The starting design is a nanobody that sits against a nucleotidyl transferase of the AbiEii/AbiGii toxin family from Thermoleophilia, with CDR3 making most of the contact. Nothing here is measured by experiment: structures and binding effects alike are computational predictions. Residues are numbered sequentially along each chain, not by an antibody scheme.

Target: MASEPGFDPLAILRVLAHHTVPYVVVGGFAVAAHKVVRATRDLDLVTDRTWRAAQRLAAALIDLEAEPIGDEAVTWTPEVLARPINVRIATRYGEVHLLNATDGIPSYLAMDRVTVRVENVDVSVASLDAVRAMKRAAGRPKDLIDLAELEVIHGPAK

Starting nanobody: QVQLQESGGGLVQAGDSLRLSCAASGRTFRLTSAGWFRQAPGKEREFVAGITLSSGSTHYADFVKGRFTISRDNVKNTVYLQMNSLKPEDTAVYYCAASDEFVLLFEPSVFDYWGQGTQVTVSS

Co-folded model of the target and the binder:
Amino acid sequence: MASEPGFDPLAILRVLAHHTVPYVVVGGFAVAAHKVVRATRDLDLVTDRTWRAAQRLAAALIDLEAEPIGDEAVTWTPEVLARPINVRIATRYGEVHLLNATDGIPSYLAMDRVTVRVENVDVSVASLDAVRAMKRAAGRPKDLIDLAELEVIHGPAK
Amino acid sequence: QVQLQESGGGLVQAGDSLRLSCAASGRTFRLTSAGWFRQAPGKEREFVAGITLSSGSTHYADFVKGRFTISRDNVKNTVYLQMNSLKPEDTAVYYCAASDEFVLLFEPSVFDYWGQGTQVTVSS
């Protein structure tokens, strides 16, 4: 019996790195990258929307065999990817969310970031302060749990 | 929805090798991460080795680096722990664990499914 591929965010990130896609990881993976013990089911990204960055992202999405999730007719072209869009994406390595048009999430250029080494991959991740700010802005119960866990590990926000 | 069954434990002498197996059954298609943990009497359960099931990427606790190898067979839905150069300190109940989600920090709390454990005893 054939099974669907599991979620492998590092495999996704390796493809992005191969195509030199400028991105910042946000959401649950970013919380985990800041030492919170939690699992995650998708990879949330903010990407650079310059034409060249959009071209690189388009090529990476093609390599990932990406398909949009939902009823939207989205194509992987620089014209589309340079726009401020949110899209859920099924890839051969699991689900990716582009969050380039979400209130409370800074654009790529405005996003404070750090590089985190994960299993031989250098990952661009929203900084601790940026993660805290985004979670406060979102304010859902799960976001408040993440904030509390970050406070336990890193102390109160400055 | 997922059941994990360990096998391969037993009594061995220091320096011996042992291979543990963890067979998954049920709705296994969503399993993303698996790992081995161990617990000696009076101690907390501790991470031994982990694997991302789709890629085969592996991660090891510092104390077992070089002696143990985790691997998987996705066709058989089975994860293995090859344990070489066993020491009396390795005596513990070994648990297999799995999650439907990606795990970055291999702590017990992030795993949804657990086996019943298999005893490994290493005599001097």

In CDR3, F102 lies against a hydrophobic patch formed by the target's F7, P9, L10 and F29, and makes a backbone-to-backbone hydrogen bond with target T40. The binder's E101, L104, L105, E107 and V110 spread over the target's helical A32 and A33 and the stretch from K35 to R41. In CDR1, T32 rests on target F7, while S54 and S55 of CDR2 hydrogen-bond to target D8.

The first candidate carries R30S in CDR1, and there is reason to expect that it makes binding neither stronger nor weaker. R30 lies near the target's R41, so serine removes a pairing of like charges. The variant has no reliable pose, however, and any local relief remains uncertain. The starting design is kept.

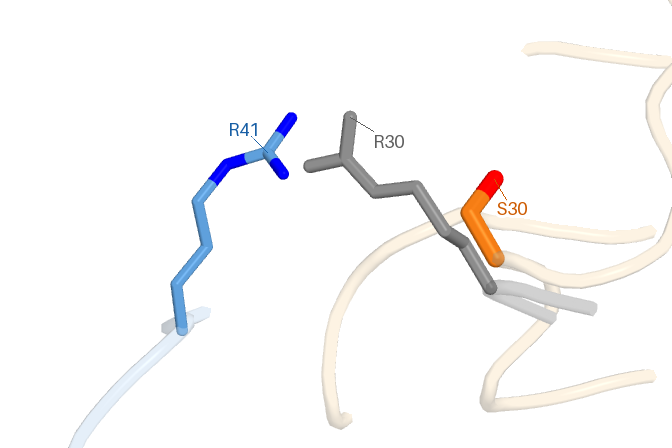
R30S near target R41, with the old side chain in gray, the new one in orange and target residues in blue. These views use one predicted model apiece and draw its polar contacts as dashes; the text goes by what most predictions agree on, which may be fewer bonds.

Given L105G in CDR3, the variant is expected to fall short of the starting design. The leucine lies against the target's K35 and V37. Glycine has no side chain to cover that surface, a likely cause of the loss, although the model cannot place this variant with confidence.

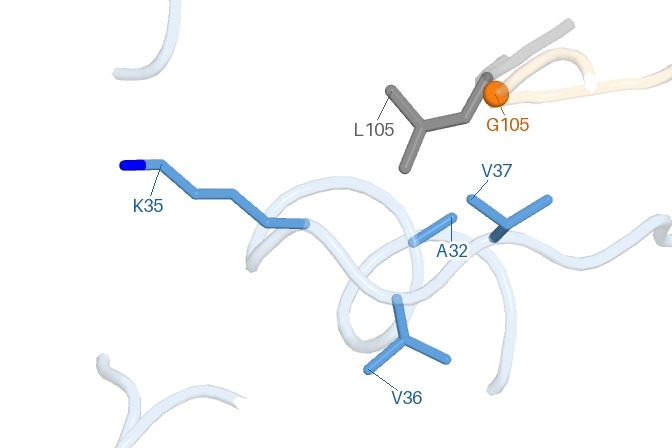
L105G with target A32, K35, V36 and V37.

For V103L, also in CDR3, predicted binding deteriorates. The valine only grazes target A39, and the leucine variant's pose is uncertain, so the contacts offer no explanation.

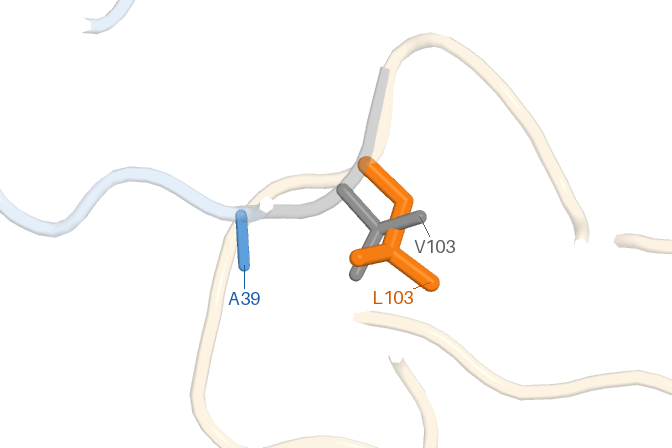
V103L with target A39.

With E107I introduced in CDR3, the computed affinity falls. The glutamate rests on target V37, which might seem a natural partner for isoleucine. No dependable pose emerges to show why the more hydrophobic residue fares worse.

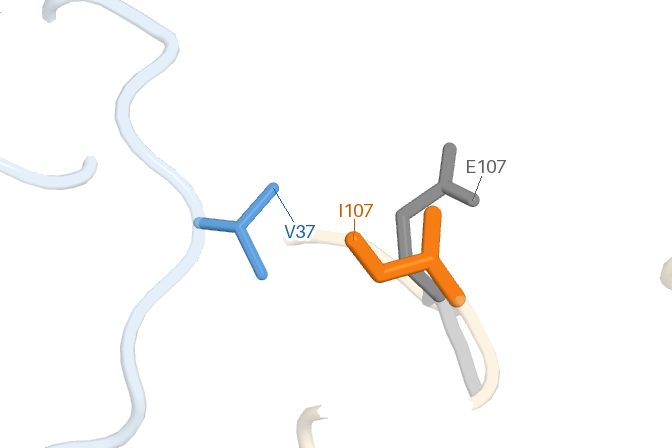
E107I with target V37.

There is reason to expect that S99T, near the start of CDR3, makes binding stronger. Neither serine nor threonine touches the target consistently, but the binder's L104 now reaches target F29. The added methyl group may act indirectly, by adjusting how the loop sits. S99T is carried forward in the best design so far.

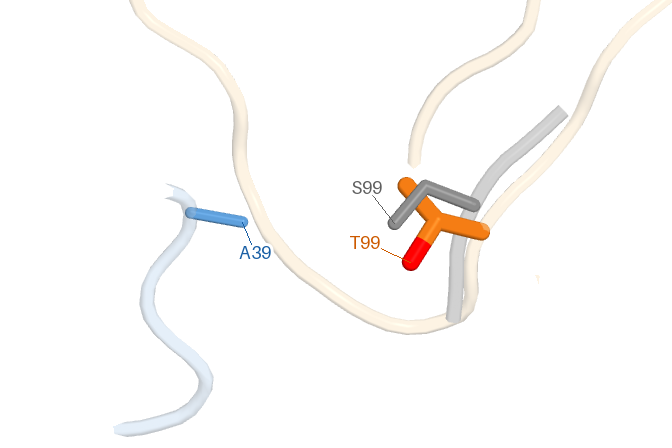
S99T with target A39.

Given E101D in CDR3, the next candidate is expected to bind less well than the best design so far. Both acids lie against target A39, T40 and R41, and both form a salt bridge with R41. These unchanged contacts do not explain the decline.

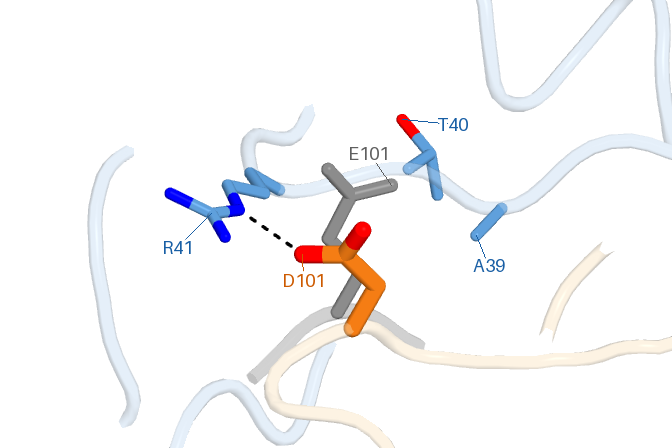
E101D with target A39, T40 and R41.

For E101G, at the same position, predicted binding improves greatly. Glycine gives up the salt bridge and only brushes the three target residues. The interface rearranges around it: the binder's T99 hydrogen-bonds to target R41, and T52 and S57 of CDR2 engage target E119. Some packing by the binder's T32, F102 and L104 is lost, including the recent contact with target F29.

A plausible reading is that either acid crowds or constrains the loop here, at a cost its salt bridge does not repay, whereas glycine lets the loop settle. E101G joins S99T.

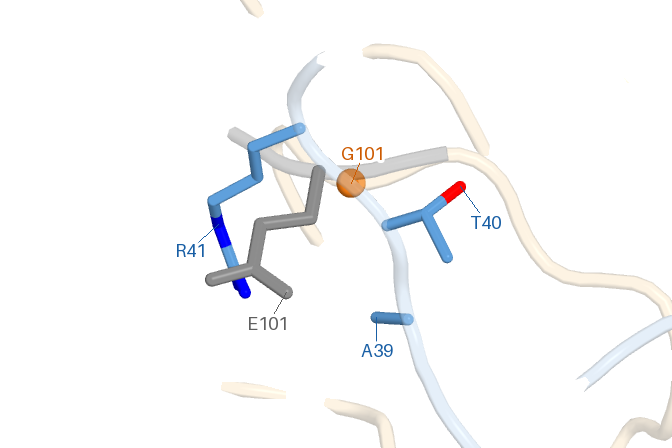
E101G with target A39, T40 and R41.

With T32I introduced in CDR1, the modelled affinity rises. The threonine, which by this stage hydrogen-bonds to the backbone of target F7, gives way to an isoleucine packed against G6 and F7. The binder's S54 shifts from target D8 to lie on G6 and bond to the F7 backbone, V110 gains target A39, and T52 loses its bond to target E119. The exchange probably pays because a nonpolar side chain suits the aromatic ring while a neighbor satisfies the backbone. T32I is retained too.

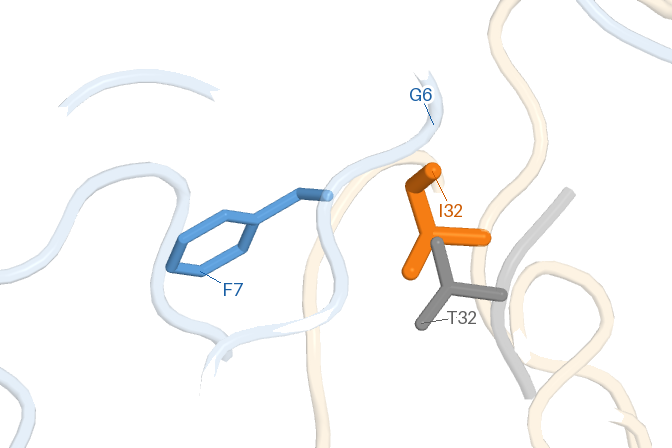
T32I with target G6 and F7.

There is reason to expect that L105I leaves binding about as strong as in the best design so far. Isoleucine covers target K35 and V37 as leucine does, though the framework residue N74 loses touch with target A2. Taken with the glycine result, this suggests a need for nonpolar bulk with some freedom of shape. Leucine stays.

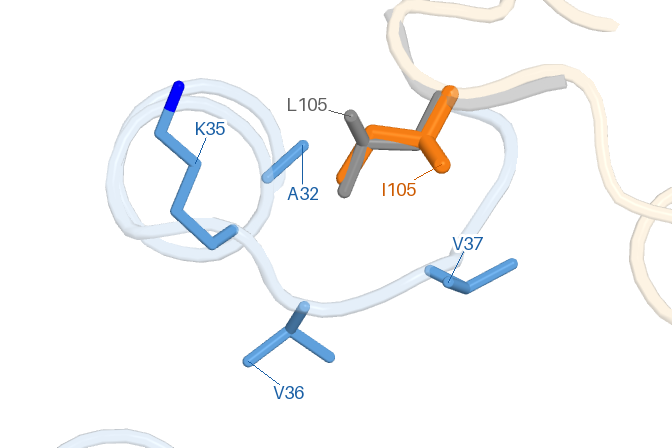
L105I with target A32, K35, V36 and V37.

Given D112N, late in CDR3, the variant is expected to trail the best design so far. The aspartate forms a salt bridge with target R41, whereas asparagine, similar in size but neutral, makes no lasting contact. The binder's S55 and D100 gain hydrogen bonds, while S54 and S57 lose theirs. The missing charge is the simplest explanation.

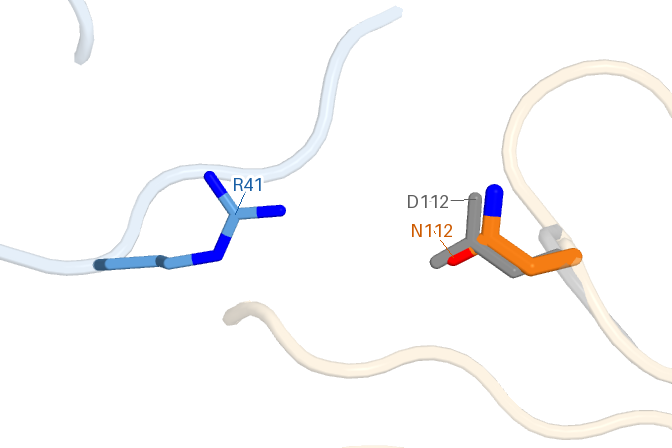
D112N with target R41.

For F102L, predicted binding deteriorates sharply. Leucine keeps the backbone bond to target T40 and still touches P9, L10 and F29, but it does not reach F7. Elsewhere, the binder's L104 loses a contact with target V118, and S54 slips from target G6 to D8. The patch appears to need a broad aromatic ring to span it.

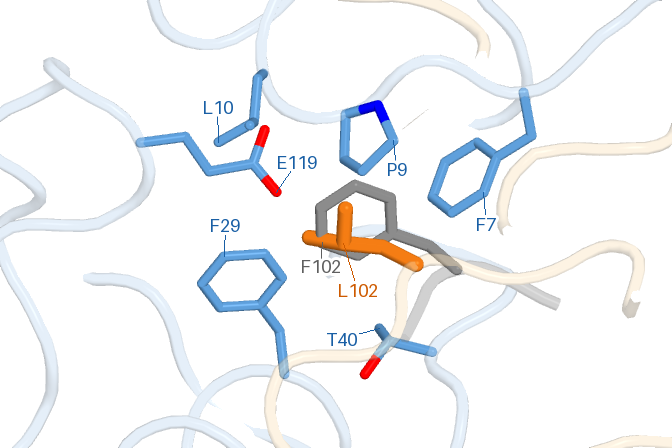
F102L with target F7, P9, L10, F29, T40 and E119.

With L104F introduced, the computed affinity drops. Phenylalanine keeps the leucine's contacts with target A32, A33 and V118 and adds F29. Although the binder's T52 and T99 gain hydrogen bonds, S54 leaves target G6 and F7, and V110 leaves target A39. The larger ring may win its extra contact by displacing the rest of the binder.

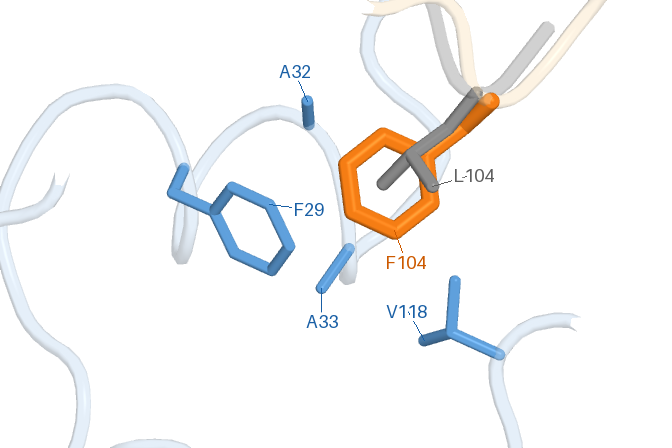
L104F with target F29, A32, A33 and V118.

There is reason to expect that S55L in CDR2 makes binding much weaker. The serine by now hardly meets target D8, while leucine presses against it, and the neighboring S54 loses its hold on target G6 and F7. Covering a carboxylate with a nonpolar group is generally costly, and the added bulk may also push the loop aside.

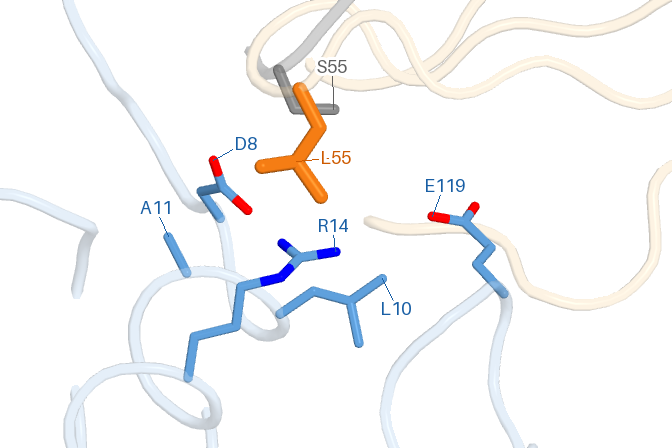
S55L with target D8, L10, A11, R14 and E119.

Given S55H, the variant is expected to fall short of the best design so far, by a smaller margin than with leucine. Histidine hydrogen-bonds to target D8 and E119 and lies against D8 and L10, but the binder's S54 again leaves target G6. Polarity seems to soften the penalty, yet both substitutions point to a position best kept small.

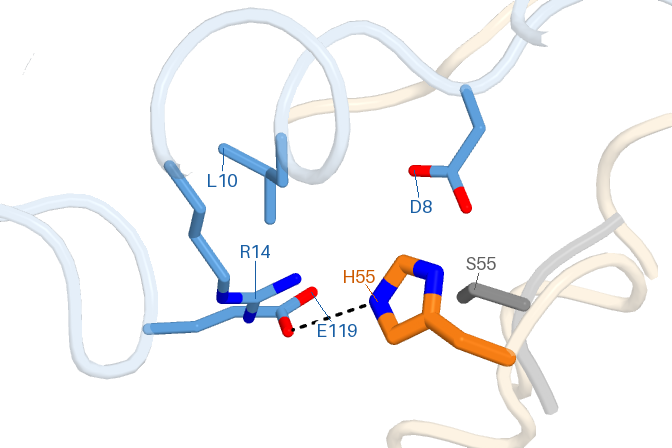
S55H with target D8, L10, R14 and E119.

For D100Y in CDR3, predicted binding worsens. The aspartate both lies against target R41 and forms a salt bridge with it. Tyrosine preserves only the packing, and the binder's S54 loses target G6. An aromatic ring can pair well with arginine, but here it is apparently a poor substitute for a negative charge.

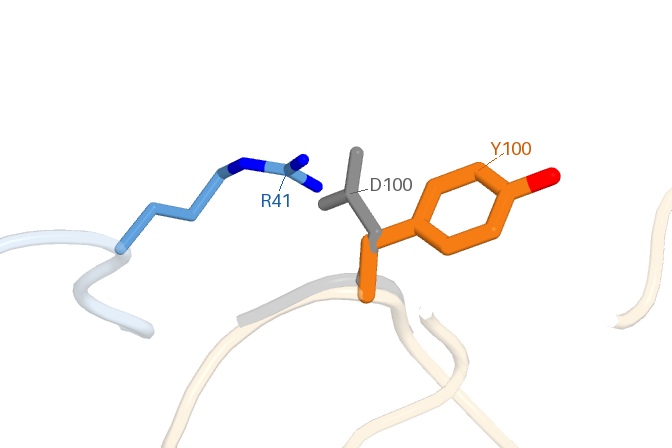
D100Y with target R41.

With I32L introduced, the modelled affinity declines. Leucine touches target G6 and F7 just as isoleucine does, but the binder's S54 and N74 lose their contacts with the target's N-terminal segment, and R30 comes close to the like-charged target R41. Isoleucine branches nearer the backbone, which may hold CDR1 in a more favorable position.

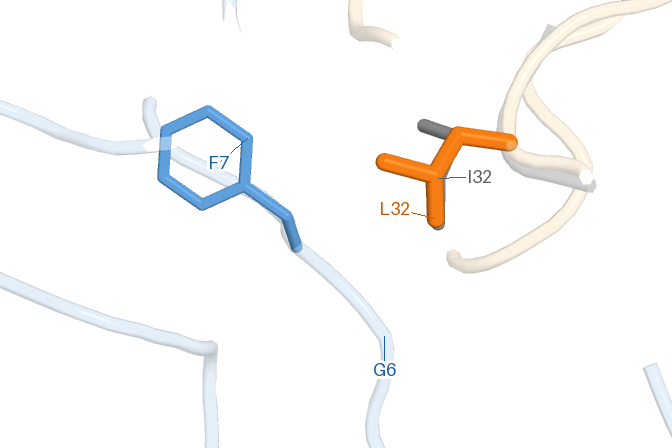
I32L with target G6 and F7.

There is reason to expect that F102Y makes binding neither stronger nor weaker. Tyrosine retains target F7, P9 and F29 and the backbone bond to T40, while its contact with L10 lapses, as does that between the binder's N74 and target A2. Set beside the leucine result, this supports the idea that the aromatic ring and its reach to F7 are what count. Phenylalanine is kept.

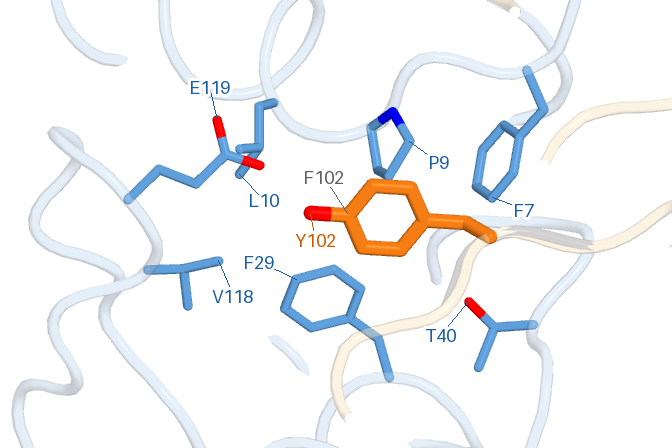
F102Y with target F7, P9, L10, F29, T40, V118 and E119.

The best design overall combines T32I, S99T and E101G. It is predicted to bind far better than the starting nanobody, and its interface is modelled with confidence.

Final nanobody: QVQLQESGGGLVQAGDSLRLSCAASGRTFRLISAGWFRQAPGKEREFVAGITLSSGSTHYADFVKGRFTISRDNVKNTVYLQMNSLKPEDTAVYYCAATDGFVLLFEPSVFDYWGQGTQVTVSS

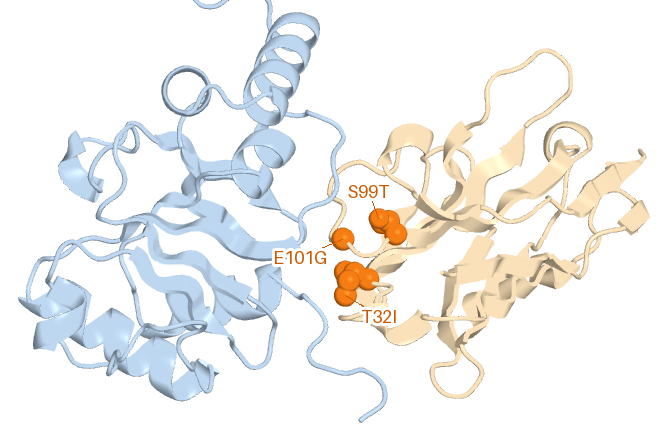
The whole final complex, with the target in pale blue, the binder in pale orange and the side chains that differ from the start as orange spheres.

Against this target, the predictions favor an aromatic residue at binder position 102, spanning the hydrophobic patch around target F7 and F29 while its backbone bonds to T40. Around that anchor they favor isoleucine at 32 against target G6 and F7, leucine at 104 against A32, A33 and V118, and leucine or isoleucine at 105 against K35 and V37. Target R41 is best met by aspartates at binder positions 100 and 112, with glycine at 101 and threonine at 99 apparently helping the loop to sit. In CDR2, the favored arrangement has S54 bonded to the backbone of target F7, S57 bonded to target E119, and a small residue at 55.

The predictions weigh against bulk at binder position 55, loss of the ring at 102, an oversized ring at 104, loss of the side chain at 105 and removal of either charge at 100 or 112. With less structural certainty, they also favor leaving V103 and E107 alone. An added contact is no guarantee of a gain in these models: the largest improvement comes from removing a side chain that makes a salt bridge.